Swaps in an 80-residue minibinder against a bacterial protein tyrosine phosphatase

The target is a protein tyrosine phosphatase from bacteria, possibly one domain of a longer protein.

Target sequence: MPTKLLFVCSRNRKRSLTAEHVFAHEPHYAVRSAGTEAGARTKLTPGLLGWADVVFVMEIKHRDWIQRRYSDLVANKPLVNLLVADNYACMDEELVDILISRVTTYLSEP

Starting binder sequence: DKKLRKLIKKHKKKIRKLKKEYGFSKETKKLIKKANDEFIKEVEALGYTVKRIEFEEDGVIELLLIYDKKGRIVSAILNQ

Co-folded model of the target and the binder:
């Protein structure tokens, strides 16, 4: 069974969508992305949070948003802040480098 | 890695210039496809492996996943 990764930012048009593009084609992952704001490309739902094995967020405010609304759904799974500011277009090469580095570092830790 | 970054920047600039000069015509799509093919050959010549994923917005738009010799992902590009 692949490890289920959920990437979350505000609107799901740049940071979290980039992460989905990068990782969704790796055979050991199942990958989805969402946004916290109304009008996001894909709106974050409790169903997505329940589906995920690991939730990656881009900023502390996204972690706080999830914990405020759905603390039960994330109490027993990692909710990891990647510390990626809203400074990048979708698929920006610096953004891709940061996401590869930080996500793979986390996933390779014992 | 510096060489790969340079090549990616050059390629993105070339695609942007093609779109600006020729718009979204059949001819532009042909030129972009040729530029993508040439870019992939240049990346492979540096010793990387490229996986091509056709994006759902037609055959001109491709996601390129770039791997090092050990099969680790090192970059990704969406050719728009």
């Amino acid at each position: 069974m692949p490890t289920k990764l959920l990437f979350v930012c505000s609107r799901n048009r740049k940071r979290s969508l980039t992460a989905e593009h990068v990782f969704a084609h790796e055979p050991h992952y199942a990958v989805r992305s969402a946004g916290t704001e109304a009008g996001a490309r894909t709106k974050l739902t409790p169903g997505l949070l329940g589906w995920a094995d690991v939730v990656f967020v881009m900023e502390i405010k996204h972690r706080d948003w999830i914990q405020r609304r759905y603390s039960d759904l994330v109490a027993n799974k990692p909710l990891v802040n990647l510390l990626v500011a809203d400074n990048y277009a979708c698929m920006d090469e610096e953004l891709v480098d940061i996401l590869i580095s930080r996500v793979t570092t986390y996933l390779s830790e014992p | 890695d510096k060489k790969l970054r340079k090549l990616i920047k050059k390629h993105k600039k070339k695609i942007r210039k093609l779109k600006k000069e020729y718009g979204f015509s059949k001819e532009t799509k042909k030129l972009i496809k040729k530029a993508n093919d040439e870019f992939i050959k240049e990346v492979e010549a540096l010793g990387y492996t490229v996986k091509r994923i056709e994006f759902e917005e037609d055959g001109v738009i491709e996601l390129l996943l770039i791997y090092d010799k050990k099969g680790r992902i090192v970059s990704a590009i969406l050719n728009q």

Every structure and every outcome described here was computed by a model; none was measured in an experiment.

The first mutant carried I77V. In the starting design, the first reference, I77 sat on the binder's third strand and made only slight contact with target M91. The mutant ranked worse, so I77 was kept. The model could not place V77 with confidence, and so no new contacts can be described. Valine is a little smaller than isoleucine, and the lost nonpolar bulk may have mattered even at the edge of the contact.

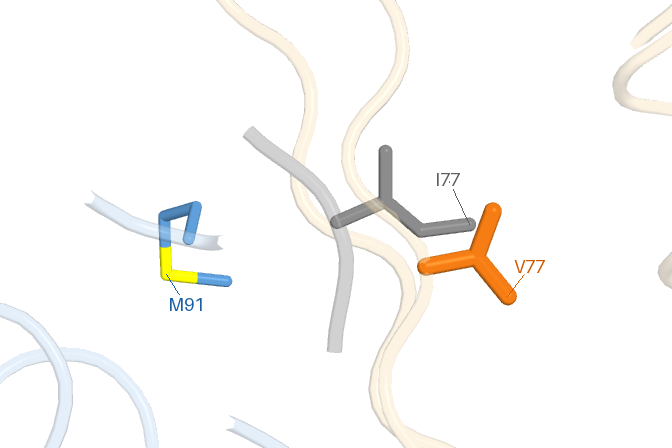
Close-up of I77V near target M91, with the old side chain in gray, the new one in orange and the target's residues in blue. Dashes in these pictures mark polar contacts in a single prediction; the text goes by what most predictions agree on, which may be fewer bonds.

The next swap, S75K, was also on the third strand. S75 lay at the margin of the interface, lightly touching target V96 and I100. By the model, the mutant was much less likely to bind, and the reference stayed unchanged. Lysine is longer than serine and carries a positive charge, but the predicted placement was too uncertain to show what K75 did, so the contacts do not explain the size of the drop.

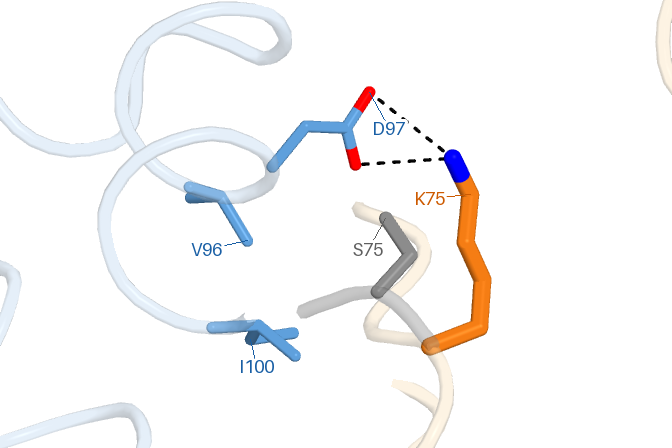
Close-up of S75K with target residues V96, D97 and I100.

L63F changed a residue on the binder's second strand. L63 rested its nonpolar side chain against target H21. With phenylalanine there the design ranked worse, and L63 was retained. No reliable position emerged for F63. Its ring is bulkier than leucine's side chain, so one plausible reason is that it did not fit the space beside H21.

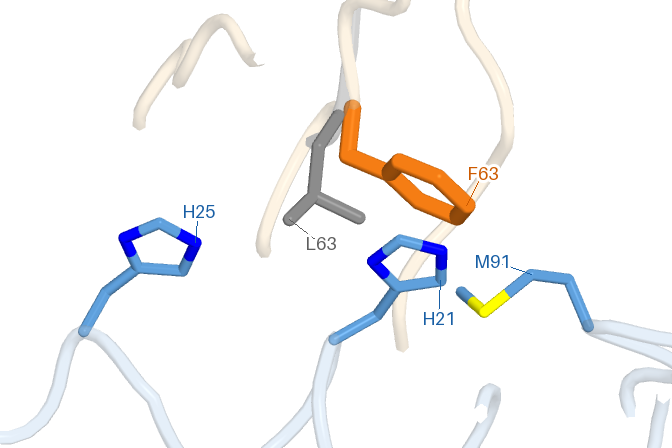
Close-up of L63F, with the mutant laid onto the earlier design's pose, near target H21, H25 and M91.

I53N was made on the first strand, where I53 lay against target H25. The mutant was less likely to bind, by the model, and the reference again stood. Its interface was not predicted with confidence. Asparagine is polar and smaller than isoleucine, so it probably offered H25 a poorer nonpolar surface.

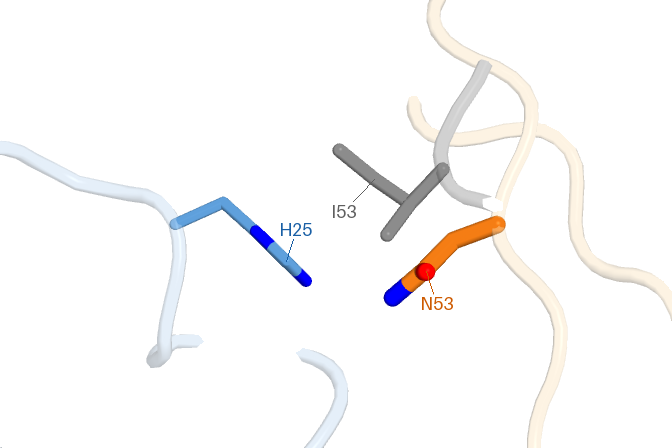
Close-up of I53N beside target H25.

Three swaps were then made together: I53V/L63I/I73Y. In the reference, I53 contacted target H25, L63 contacted target H21, and I73, in a loop, sat against target V22 and I100. The triple mutant ranked much worse, and none of its swaps was carried forward. The model gave no dependable placement for any of the three new side chains. Tyrosine is larger than isoleucine and brings a hydroxyl group, which may have suited the nonpolar surroundings of position 73 poorly, but this mutant cannot separate that effect from those of the other two swaps.

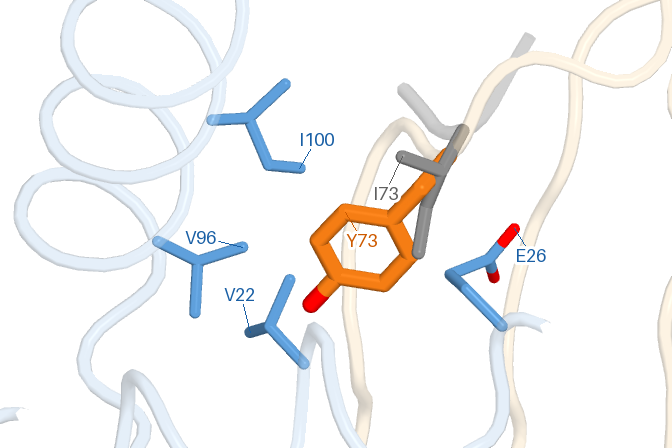
Close-up of I73Y from the triple mutant, laid onto the earlier design's pose, with target V22, E26, V96 and I100.

D58F was a single swap in a binder loop. D58 had no lasting contact with the target. The mutant was much more likely to bind, by the model, and became the new reference. F58 lay against target C90 and M91, and the whole binder shifted its pose. F55 and V60 now also met M91, while the side chain of K51 formed an H-bond to the backbone of H25. In exchange, the salt bridge from R5 to target D97, the contact of L63 with H21 and the H-bond from Y67 to E26 were lost. A likely reason for the gain is that a large nonpolar ring replaced a charged side chain beside C90 and M91.

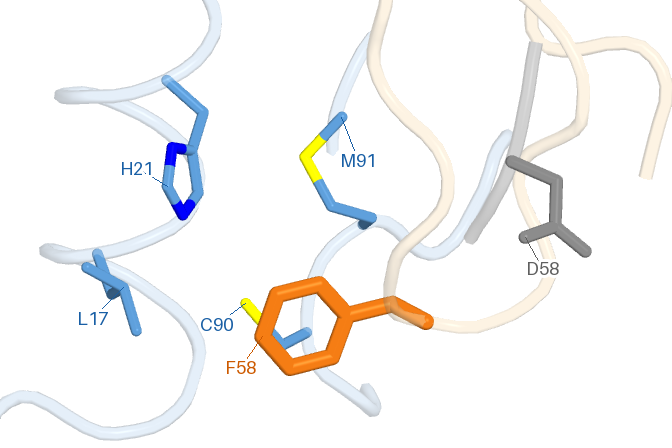
Close-up of D58F, with the old binder laid onto the new pose, near target L17, H21, C90 and M91.

On this reference, K12R/I73D/A76E were combined. K12, on the first helix, formed a salt bridge with target E93; I73 now lay against target F23 and I100; A76, on the third strand, only grazed V96 and I100. The triple mutant ranked much worse, and the reference kept K12, I73 and A76. No confident interface was predicted. Two of the swaps placed negative charges close to nonpolar target residues, which is a plausible source of the trouble, though the three effects cannot be told apart.

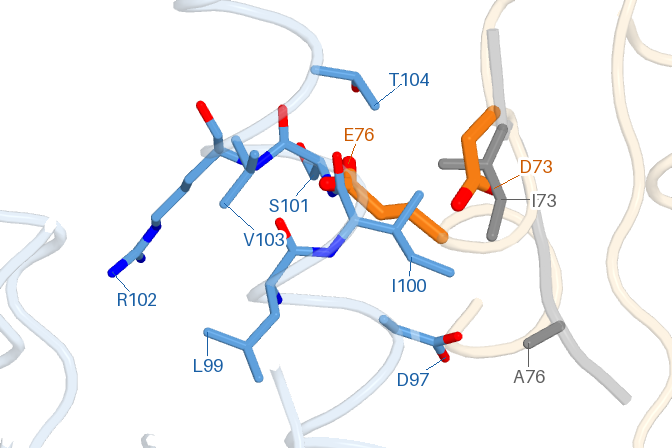
Close-up of I73D and A76E, with the mutant laid onto the earlier design's pose, near target D97, I100 and T104.

K51M/L65V/V74I changed one residue on each of the three strands. K51 made its side-chain H-bond to the backbone of target H25, L65 lay against the same histidine, and V74 had slight contact with I100. Together the swaps made binding much less likely, by the model, and all three were dropped. M51 still touched H25, but without the H-bond; V65 lost its lasting contact; I74 stayed at the edge, and I73 gained contact with V22. The weakened hold on H25 may account for the result, but the shares of K51M and L65V remain unknown.

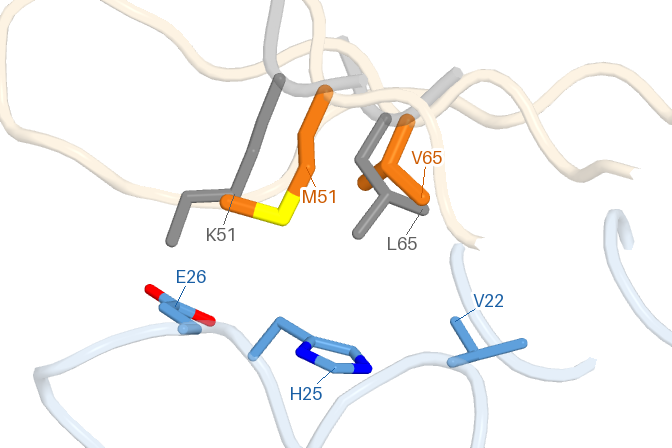
Close-up of K51M and L65V near target V22, H25 and E26.

I73Y was next tried alone. The isoleucine it replaced sat against target F23 and I100. The mutant ranked much worse, and I73 was kept. The predicted pose was again unreliable, so Y73 cannot be assigned contacts. Here the swap was harmful in the model without any partner, perhaps because tyrosine was too large or too polar for this nonpolar site.

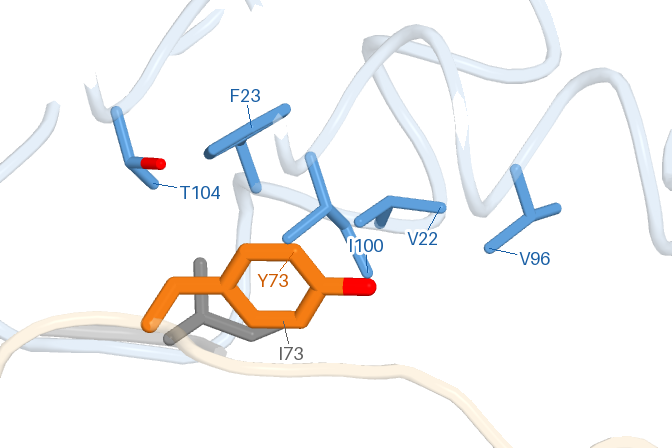
Close-up of I73Y, with the mutant laid onto the earlier design's pose, near target V22, F23, V96, I100 and T104.

F55E altered another loop position. F55 spread its ring against target H21 and M91. With glutamate the design was much less likely to bind, by the model, and F55 was retained. E55 kept only a trace of contact with H21 and none with M91, although F58 now reached H21 as well. The likely reason is the loss of a broad nonpolar surface in favor of a charged side chain.

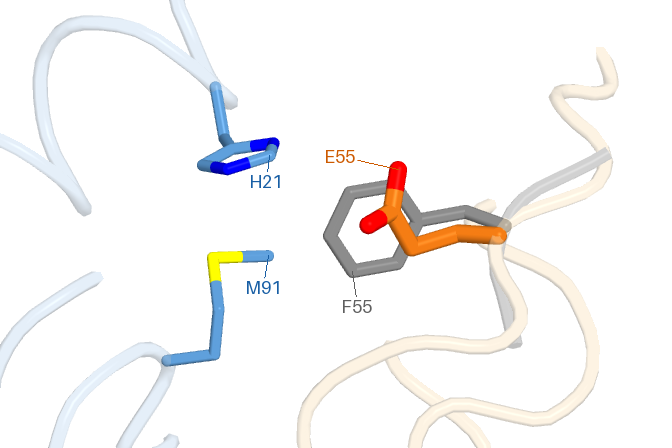
Close-up of F55E near target H21 and M91.

I73H returned to the loop residue that contacted target F23 and I100. The mutant ranked much worse and was not carried forward. H73 formed an H-bond to target D97 and touched both D97 and I100, but the pose moved. L65 shifted from H25 to I100, while A76 now contacted V96 and made a backbone H-bond to D97. The K51 H-bond to H25 and the contact between Y67 and E26 disappeared. The polar ring gained a polar partner but lost F23, and that trade, with the wider shift, probably cost more than it gave.

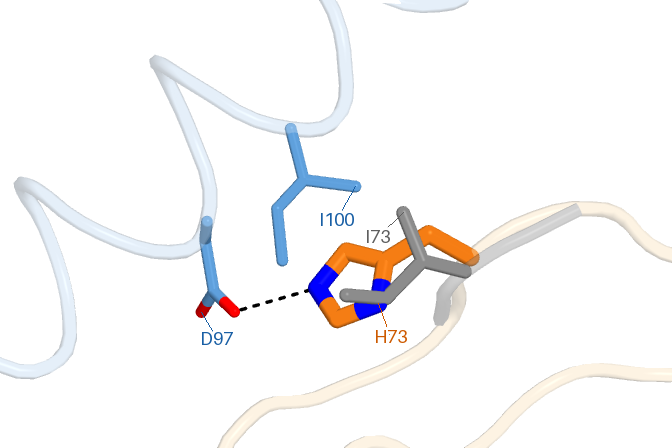
Close-up of I73H, with the old binder laid onto the new pose, near target D97 and I100.

V60E/L65M/R72Y were made together. V60, in a loop, lay against target M91; L65 contacted H25; and R72, in another loop, made an H-bond to S108. The combination was much less likely to bind, by the model, and the reference did not change. E60 had no lasting contact, M65 moved to V22, and Y72 lay against H28 and Y29. K12 gained a salt bridge with D97, F55 reached H25, and E57 made an H-bond to H21. Against these gains, K51 lost its H-bond to H25, L78 lost M91, and Q80 lost its H-bond to the backbone of M91. A charged glutamate suits nonpolar contact with M91 poorly, which may be part of the reason, but no single swap can be blamed.

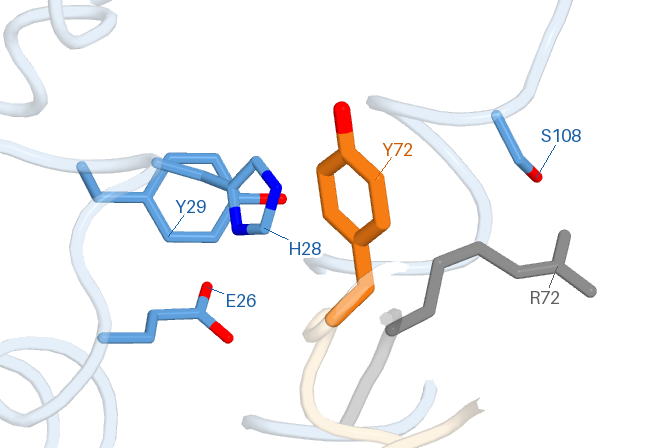
Close-up of R72Y near target E26, H28, Y29 and S108.

S75R placed a long, positively charged side chain at the third-strand position where serine lightly touched target I100. The mutant ranked about the same as the reference, and serine was kept. R75 made only slight contact with D97 and I100, and L78 no longer met V96. With so little contact before or after, a small effect is unsurprising. Why S75K had scored so much lower in the starting design is not clear from the contacts.

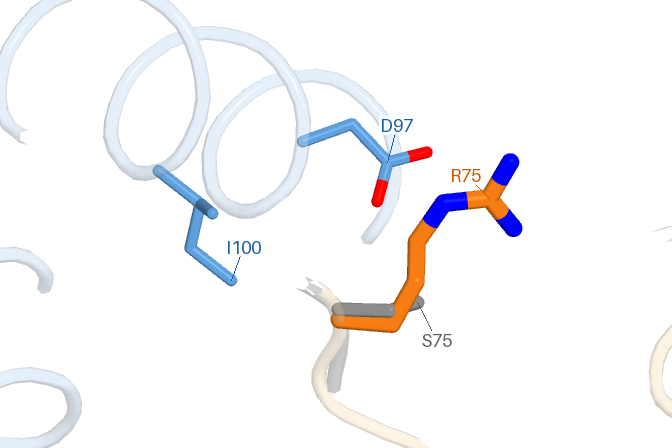
Close-up of S75R near target D97 and I100.

I73L exchanged one nonpolar side chain for another of equal size but different branching. I73 lay against target F23 and I100. The mutant was more likely to bind, by the model, and replaced the reference, so D58F and I73L were now both in place. L73 kept the two nonpolar contacts, and its backbone gained an H-bond to T104, while Y67 lost its firm contact with E26. Leucine's shape may have let the loop settle slightly differently without giving up its nonpolar partners.

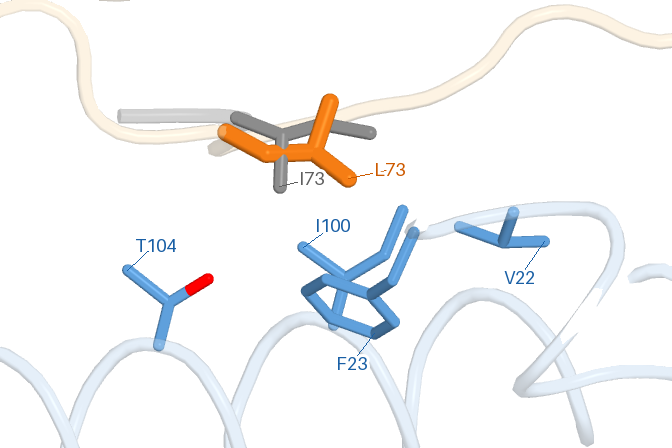
Close-up of I73L near target V22, F23, I100 and T104.

Y67A/L73E/L78I were then combined. Y67, on the second strand, had only a faint contact with target E26. L73 met F23 and I100 and made its backbone H-bond to T104, while L78, in a loop, lay against M91 and V96. The triple mutant ranked much worse, and the reference stayed as it was. The model found no trustworthy arrangement for the new residues. A negative charge at position 73, among nonpolar partners, may well have contributed, but Y67A and L78I were not tested apart from it.

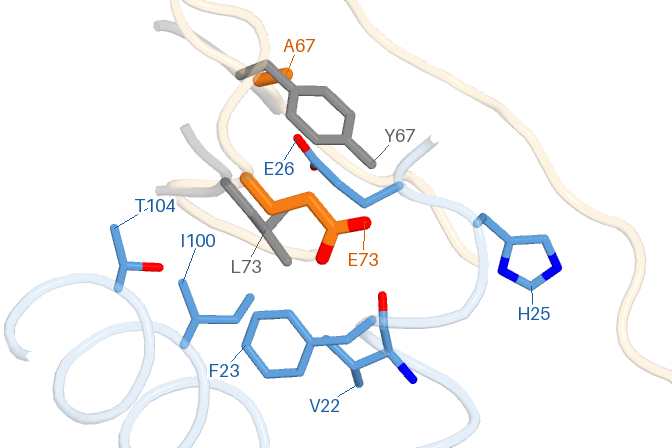
Close-up of L73E and Y67A near target V22, F23, H25, E26, I100 and T104.

F55Y/F58N/V74H altered two loop residues and one strand residue. F55 contacted target H21 and M91, F58 contacted C90 and M91, and V74 slightly touched I100. The mutant was less likely to bind, by the model, and none of the swaps was kept. All three new residues held the contacts of the old ones, and Y67 regained E26, but the backbone H-bond from L73 to T104 was lost. Asparagine offers less nonpolar surface than phenylalanine, which may have weakened the contact at C90 and M91. The contacts alone do not settle which swap mattered.

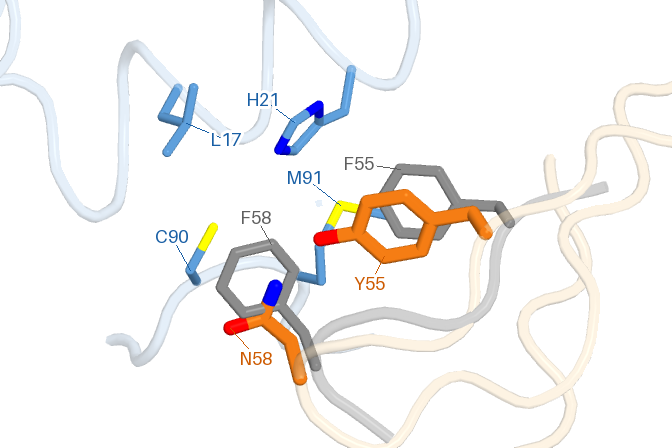
Close-up of F58N and F55Y near target L17, H21, C90 and M91.

K12R/F58Y/R72F joined a helix swap to two loop swaps. K12 lay against target E93 and formed a salt bridge with it, F58 met C90 and M91, and R72 had slight contact with T104 and S108. The mutant ranked better and became the reference, with all three swaps kept. R12 paired with both E93 and D97, Y58 held the same neighbors as F58, and F72 lay firmly against T104, L107 and S108. Y67 regained E26, and the side chain of Q80 gained an H-bond to the backbone of E93. The added charge pairing and nonpolar contact plausibly helped, but the improvement belongs to the set, not to any one swap.

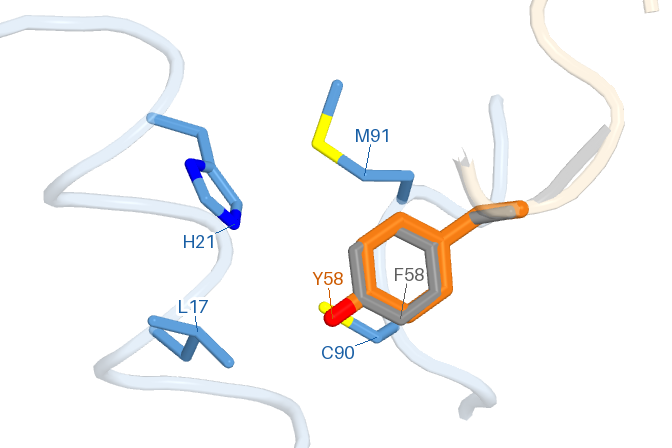
Close-up of F58Y near target L17, H21, C90 and M91.

This last reference is the best design overall. It differs from the starting binder by K12R, D58Y, I73L and R72F, and the model ranks it much better than the start, with a confident predicted interface.

Final binder sequence: DKKLRKLIKKHRKKIRKLKKEYGFSKETKKLIKKANDEFIKEVEALGYTVKRIEFEEYGVIELLLIYDKKGFLVSAILNQ

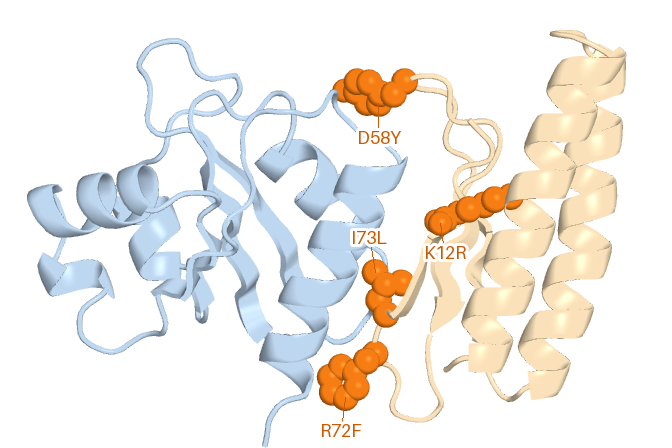
The whole final complex, with the target in pale blue, the binder in pale orange and the side chains that differ from the start shown as orange spheres.

For this target, the predictions favor a binder with a broad aromatic and nonpolar surface around target M91. Position 58 is best filled by a large aromatic residue: phenylalanine gave a large gain on its own, and tyrosine was kept as part of a favorable set. Position 55 also favors phenylalanine, since glutamate there was strongly unfavorable. Tyrosine at 55 was tried only in a losing combination and remains unresolved. V60 and L78 add nonpolar contact with M91.

Position 73 needs a nonpolar side chain of the right shape to meet target F23 and I100. Leucine was preferred to isoleucine, while tyrosine and histidine were each much worse alone. Acidic residues there appeared only in combinations that ranked much worse, so they are best avoided, with some doubt left. Position 72 may benefit from phenylalanine near T104, L107 and S108, though that swap was never isolated.

Around target H25, the predictions support keeping isoleucine at 53, where asparagine ranked worse, and leave good reason to retain K51 and L65, whose replacements were tested only in groups. On the first helix, a positive charge at position 12 suits target E93 and D97. Arginine reached both in the final design, but K12R also appeared in a failed set, so its own value is uncertain. Position 75 gives no simple rule, because lysine and arginine fared differently in different references. The main things to avoid are charged side chains in place of the central nonpolar contacts, and polar swaps that win one new H-bond while the rest of the interface shifts.